Scientist: The target is a regulatory protein from Streptomycetaceae, possibly just one domain of it.

Target sequence: MARIVIRPDLTDTLHMVATPPAPKLADAATGLVATDRESGAQLYTVQLLETYDGTAQLIKVTVPEGGFDTSLTAGAVVRPVGLLATPWANVFNGQVQHGVAYRAASLASSSATGVSAAPADAPKAAKS

Starting minibinder: NEINLADYIPIQRQRIPREDEPEVERDLSEYYAKVEARLIRRTRRGRSVTLEFGRPNPAAAAAQ

Predicted structure:
Amino acid sequence: MARIVIRPDLTDTLHMVATPPAPKLADAATGLVATDRESGAQLYTVQLLETYDGTAQLIKVTVPEGGFDTSLTAGAVVRPVGLLATPWANVFNGQVQHGVAYRAASLASSSATGVSAAPADAPKAAKS
Amino acid sequence: NEINLADYIPIQRQRIPREDEPEVERDLSEYYAKVEARLIRRTRRGRSVTLEFGRPNPAAAAAQ
Repeated sequence: MARIVIRPDLTDTLHMVATPPAPKLADAATGLVATDRESGAQLYTVQLLETYDGTAQLIKVTVPEGGFDTSLTAGAVVRPVGLLATPWANVFNGQVQHGVAYRAASLASSSATGVSAAPADAPKAAKS
Repeated sequence: NEINLADYIPIQRQRIPREDEPEVERDLSEYYAKVEARLIRRTRRGRSVTLEFGRPNPAAAAAQ
């Protein structure tokens, strides 16, 4: 079964850096870094606080080198460009494990685009 | 064909564009069958849909 790739709807969603980008490891014991198989680009992991409709969750997003401003710090508001989600589930030792792998092509800085942390006007009954 | 959510343990929730719903729902349903998970809630709001999948809750089965 081919892996499933979902494009989440980011309408009315905000993302804030919780943990700045750090090298993604292919092997934690050796420190071997992960690279993108097609491009060879080094991969990084960033934790983003995603908020939508009064709720929040932390997501861990893989981004390639060159896809983010290296000066990103916690609290920065970003827009994940090309965000994709790949849900997974496996049976391991008779138990179900599950999760979601996120990746994005880049993290656009909202300070460069004029960010709003919340809508200036709250539209009545508008939902996305 | 109503689902009692207490009978399921949620394992996946995704909000997607409404136009993607048929393909994503089919693909996830086929994929999650390997762990006995199924669609347990679908919420359509405006131009998006939230799909939630869950697997059977063993505690609910034991109570019967």

Colleague: All structures and outcomes here come from prediction, with no affinity ever measured.

Scientist: What happens in the first trial, with Y32S/V35P/R55Q in the binder?

Colleague: Predicted binding is greatly reduced. The binder's helix residues Tyr32 and Val35 both rest on target Ala89, while Val35 and Arg55 meet target Val96. The variant has no reliable placement. Serine removes a ring and proline can disrupt a helix, so either may contribute.

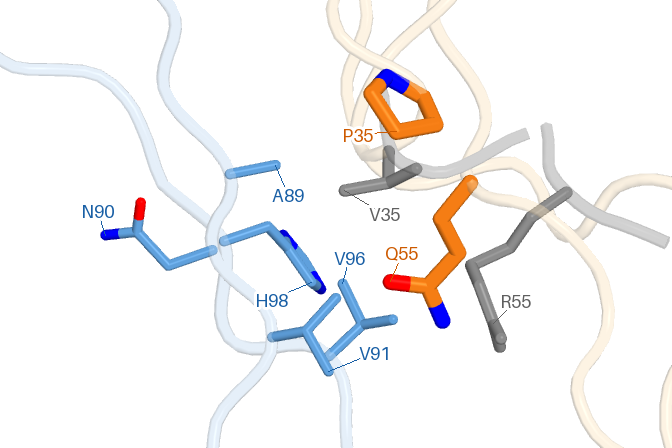
V35P and R55Q near target Ala89, Asn90, Val91, Val96 and His98, with old side chains gray, new ones orange and target residues blue. Only one of the repeated predictions is pictured each time, with dashes for its possible hydrogen bonds; the text follows the consensus of the predictions, so the two can differ.

Scientist: And I11L/Y32R/K34E?

Colleague: That ranks far worse, and its position on the target is uncertain. Originally, binder strand residue Ile11 lies against target His98 and forms a backbone hydrogen bond to it, while Lys34 bonds to the backbone of target Ala89. Glutamate cannot donate a hydrogen bond as lysine does, though the effects of the three mutations can't be separated.

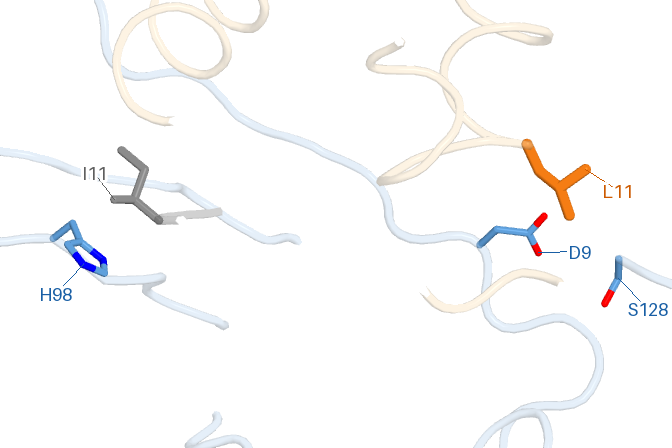
I11L, overlaid on the earlier pose, with target Asp9 and His98.

Scientist: How about I11Y/Q12A/G46D?

Colleague: It is predicted to be strongly deleterious. Besides Ile11's contact with target His98, binder Gln12 only grazes target Pro87 and Val100, and Gly46 has no regular partner. Aspartate might strain the loop where glycine sat, but without a dependable model of the complex that is speculation.

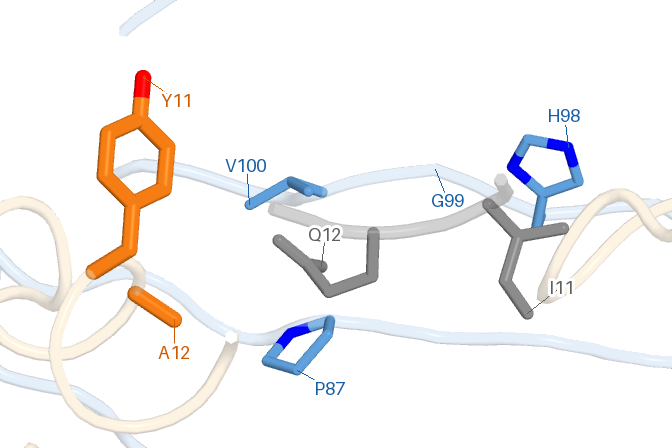
I11Y and Q12A, overlaid on the earlier pose, with target Pro87, His98 and Val100.

Scientist: What does R15A/I16L/Y32A do?

Colleague: It ranks much worse, with no trustworthy binding arrangement. Binder Arg15 pairs its backbone with target Asp9 and makes a salt bridge to it. It also hydrogen-bonds to target Thr11 and Thr13 and leans on Tyr52. Alanine can supply neither that charge nor that reach. The binder's Tyr32 ring goes too, while Ile16 had only faint contacts.

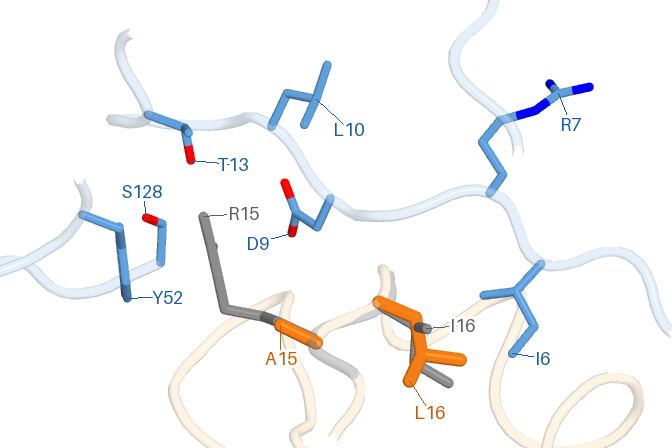
R15A and I16L, overlaid on the earlier pose, with target Ile6, Asp9, Thr13 and Tyr52.

Scientist: Suppose the mutations are R15G/K34F/R55V?

Colleague: Predicted binding falls sharply, and the binder shifts. Its Gly15 retains only the backbone pairing with target Asp9. Phe34 trades a hydrogen bond for contact with target Ala89 and Asn90, and Val55 still reaches target Val96. Binder Gln14 also loses its bond to target Tyr102. The new nonpolar contacts apparently don't make up for the missing polar ones.

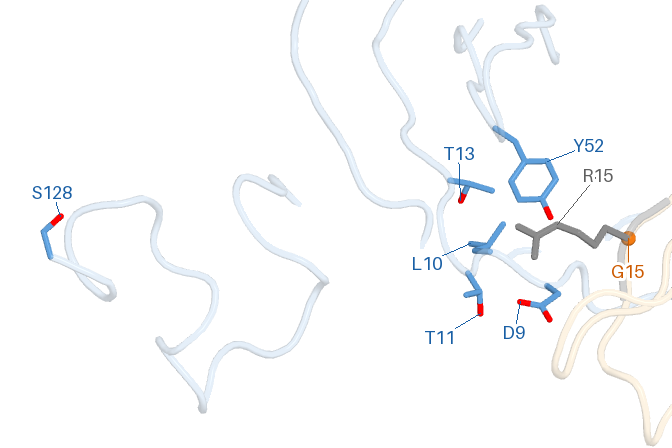
R15G with target Asp9, Thr11, Thr13 and Tyr52.

Scientist: What about P17K/Y32L/S48L?

Colleague: The set is predicted to be highly deleterious, and no pose is convincing. Binder Pro17 and Ser48 both sit against target Asp9, so larger side chains might crowd it. Tyr32 is replaced again as well, which leaves the cause open.

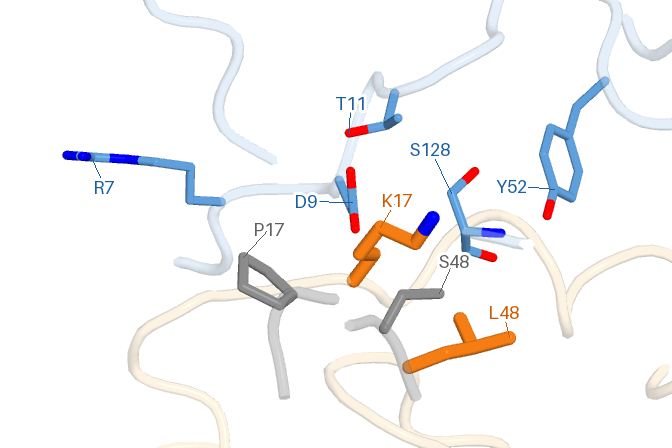
S48L and P17K, overlaid on the earlier pose, with target Arg7, Asp9 and Tyr52.

Scientist: How does Q12F/Q14E/Y31L fare?

Colleague: Predicted binding is improved, and this becomes the working design. Where glutamine made glancing contact, binder Phe12 settles against target Ile6, Pro87 and Val100, a nonpolar patch that should suit its ring. Glu14 keeps the hydrogen bond to target Tyr102 and now lies against that ring and Pro8, despite the like charge of target Glu50 nearby. Leu31 gives up tyrosine's bond to the target Ala89 backbone, but keeps Ile4 and Trp88 and adds Pro87. Better hydrophobic packing is a plausible reason, though no single mutation can be credited.

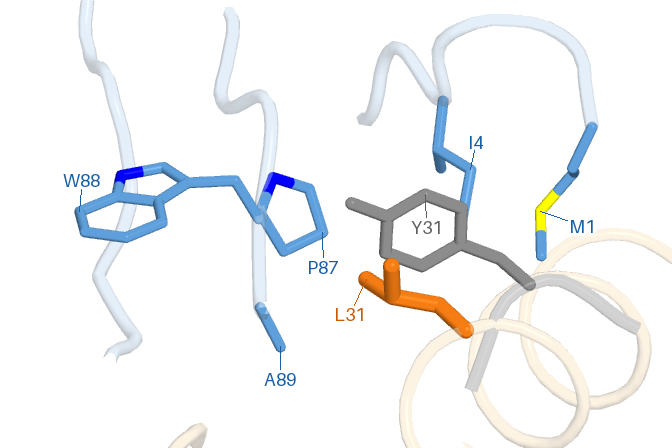
Y31L with target Ile4, Pro87, Trp88 and Ala89.

Scientist: From there, what about I11Y/R13N/R45H?

Colleague: It ranks worse. Binder Tyr11 keeps target His98 and extends to Val96, but binder Arg55 loses Val96, perhaps displaced by the ring. Asn13 loses arginine's light contact with target Thr55 and Gln57, and His45 likewise with Tyr52 and Asp53. Binder Arg15 gains a bond to target Thr13, apparently too little to compensate.

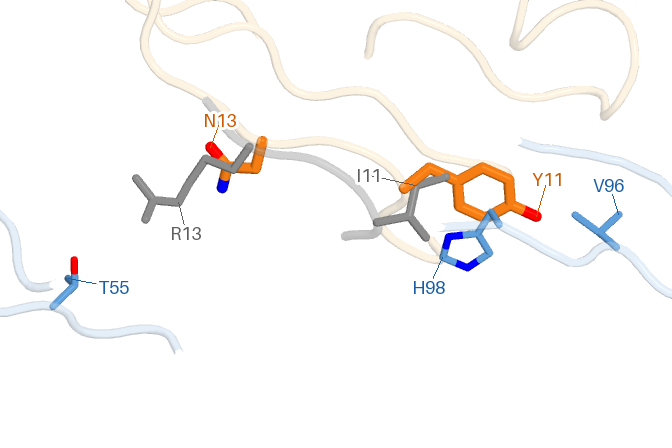
I11Y and R13N with target Thr55, Val96 and His98.

Scientist: And with I11H/V35K/R55V?

Colleague: Predicted binding is much reduced. Binder His11 hydrogen-bonds to target His98 and reaches Val96, and Arg15 again gains target Thr13. However, Lys35 keeps only target Ala89 and Asn90, losing Val91 and Val96. Val55 no longer touches Val96, and binder Lys34 loses its bond to Ala89. Those target valines probably prefer a compact nonpolar neighbor to a charged one.

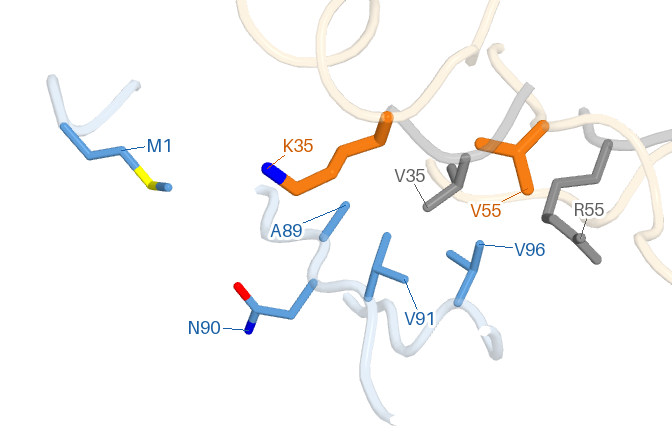
V35K and R55V with target Ala89, Asn90, Val91 and Val96.

Scientist: What is the result of D20E/D27Y/R45E?

Colleague: It ranks far below the working design. Binder Tyr27 adds target Arg3 to aspartate's contact with Ile4. Glu20 loses a faint contact with target Arg7, and Glu45 only brushes target Tyr52. Elsewhere, binder Tyr8 and Pro10 replace Ile11 against target His98, and binder Glu23 meets Ile4. Meanwhile, binder Leu28 loses target Ile6 and Leu31 loses Ile4. I infer that the rearrangement loosens the hydrophobic center.

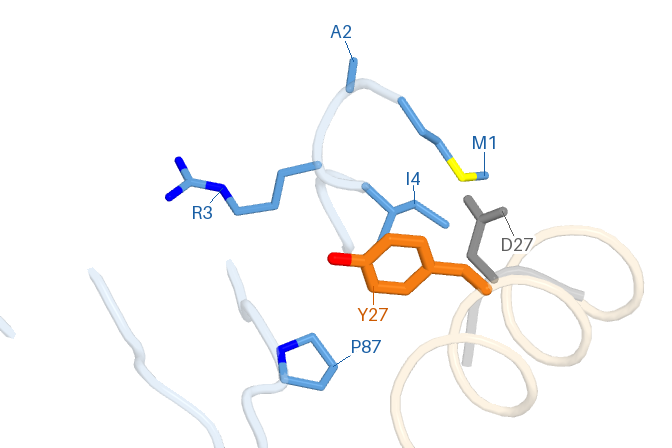
D27Y with target Arg3, Ile4 and Pro87.

Scientist: How about I16H/V24L/L31F?

Colleague: That is predicted to be severely deleterious, with no clear docking. In the working design, binder Val24 touches target Ile6, Ile16 grazes it, and Leu31 fits against target Ile4, Pro87 and Trp88. Size alone at position 31 is a weak explanation, since tyrosine fitted there originally. Crowding or added polarity around Ile6 is possible.

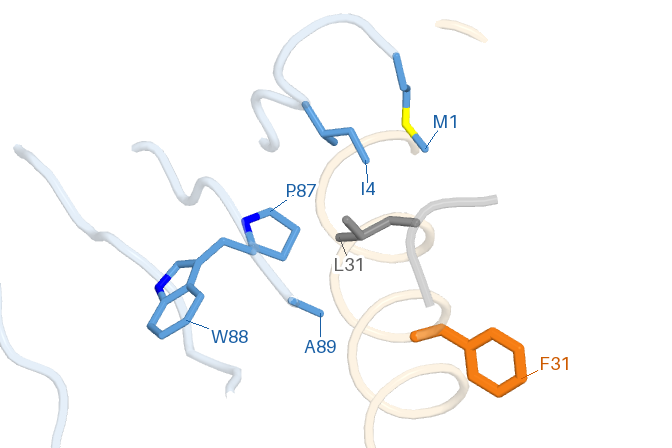
L31F, overlaid on the earlier pose, with target Ile4, Pro87 and Trp88.

Scientist: What comes of I16F/R18K/E36G?

Colleague: It is predicted to be beneficial, so all three mutations join the working design. Binder Ile16 only skimmed target Ile6, Arg7 and Asp9, whereas Phe16 rests firmly on Ile6. Positions 18 and 36 have no lasting target contact before or after, and binder Lys34 loses its bond to target Ala89. Fuller burial of Ile6 may explain the gain, but indirect effects of the other two mutations can't be excluded.

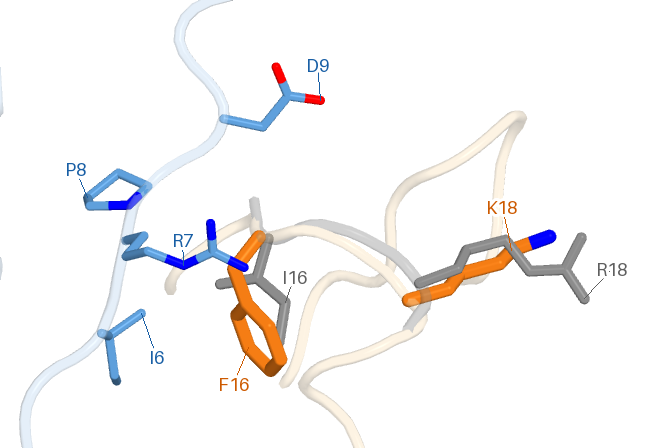
I16F and R18K with target Ile6, Arg7, Pro8 and Asp9.

Scientist: What happens with I11H/Y32F/V35S?

Colleague: The variant ranks far worse and can't be placed with confidence. Phenylalanine keeps the ring that binder Tyr32 sets against target Ala89, but serine removes much of the nonpolar surface Val35 offers target Ala89, Asn90 and Val96. The residue facing target His98 changes too, so the blame remains unassigned.

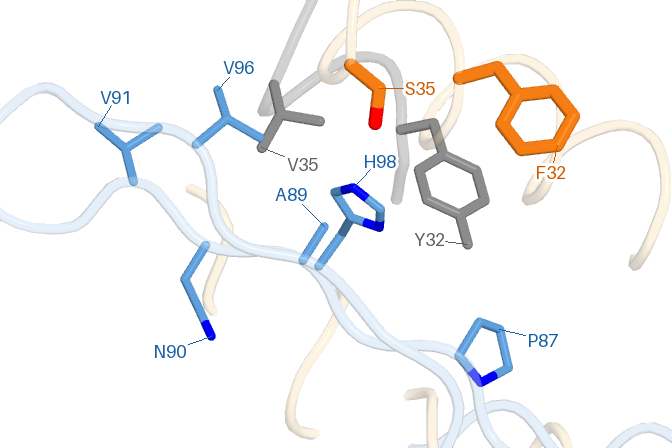
V35S and Y32F, overlaid on the earlier pose, with target Ala89, Asn90, Val96 and His98.

Scientist: And R15L/K34W/V35W?

Colleague: Predicted binding drops steeply, and the geometry of the complex is unresolved. Leucine cannot reproduce binder Arg15's salt bridge with target Asp9. Binder Lys34 was only just in reach of target Met1 and Val91, but Val35 sits directly against the target strands, where tryptophan may be too bulky.

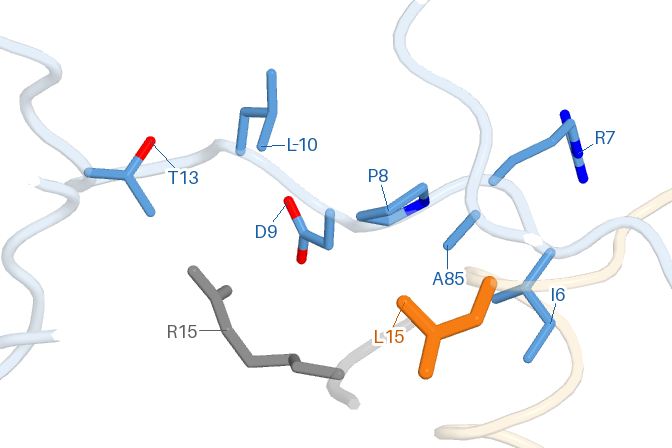
R15L, overlaid on the earlier pose, with target Pro8, Asp9 and Thr13.

Scientist: How does E14D/P17A/E19S compare?

Colleague: Predicted binding is reduced. Binder Asp14 loses both the hydrogen bond and the packing with target Tyr102, leaving weak contacts with target Ile6, Pro8 and Ala85. Glutamine and glutamate both made that bond, which suggests aspartate is too short. Ala17 loses a slight contact with target Arg7, position 19 stays clear of the target, and binder Ser48 comes away from target Asp9.

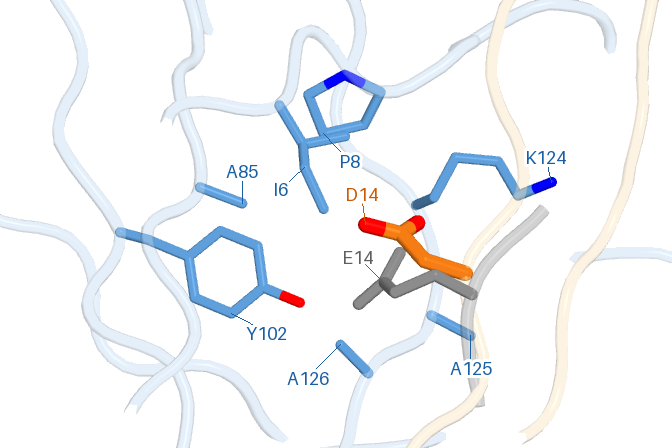
E14D with target Ile6, Pro8, Ala85 and Tyr102.

Scientist: What about F12Y/F16A/R55Y?

Colleague: It ranks much worse. Binder Tyr12 keeps target Pro87 and Val100 but loses Ile6, which Ala16 only brushes. Tyr55 still meets target Val96, while binder Glu14 trades packing against target Tyr102 for Pro8. With both phenylalanine contacts gone, poorer coverage of Ile6 is a likely contributor.

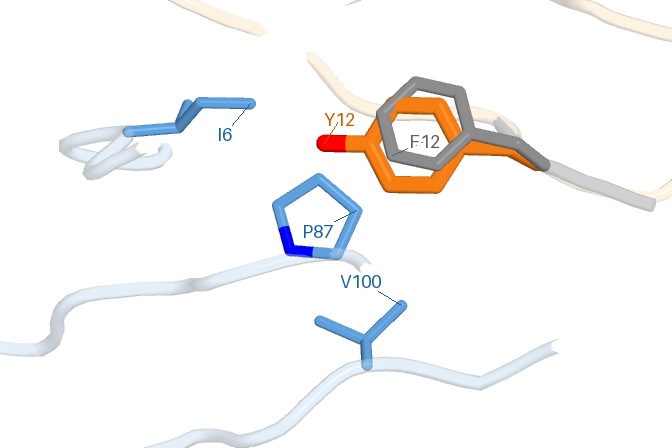
F12Y with target Ile6, Pro87 and Val100.

Scientist: Which design is best overall?

Colleague: The one combining Q12F/Q14E/Y31L with I16F/R18K/E36G. It ranks far better than the start, and its interface is predicted with confidence.

Final sequence: NEINLADYIPIFRERFPKEDEPEVERDLSELYAKVGARLIRRTRRGRSVTLEFGRPNPAAAAAQ

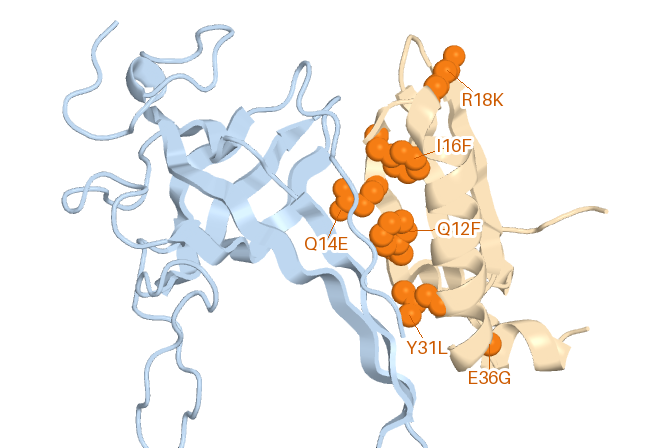
The final complex, with the target pale blue, the binder pale orange and side chains that differ from the start as orange spheres.

Scientist: So what does this target want from a binder?

Colleague: The predictions favor nonpolar cover for target Ile4, Ile6, Pro87, Trp88 and Val100. The binder supplies it with phenylalanines at 12 and 16, valine at 24 and leucines at 28 and 31. Beside these, binder Tyr32 and the compact Val35 cover target Ala89, Val35 and Arg55 meet target Val96, and Ile11 lies along target His98.

They also favor polar anchors: arginine at binder position 15 for target Asp9, assisted by Ser48, and a side chain at 14 long enough to hydrogen-bond to target Tyr102. In the final model, binder Asp20 and Arg45 add salt bridges to target Arg7 and Asp53, respectively.

The predictions argue against shortening position 14, stripping the rings that cover target Ile6, or replacing binder Ile11, Arg15, Tyr32, Val35 or Arg55. Every trial that changed one of those five ranked worse or far worse, although mutations always came in groups, so the importance of each position is an inference.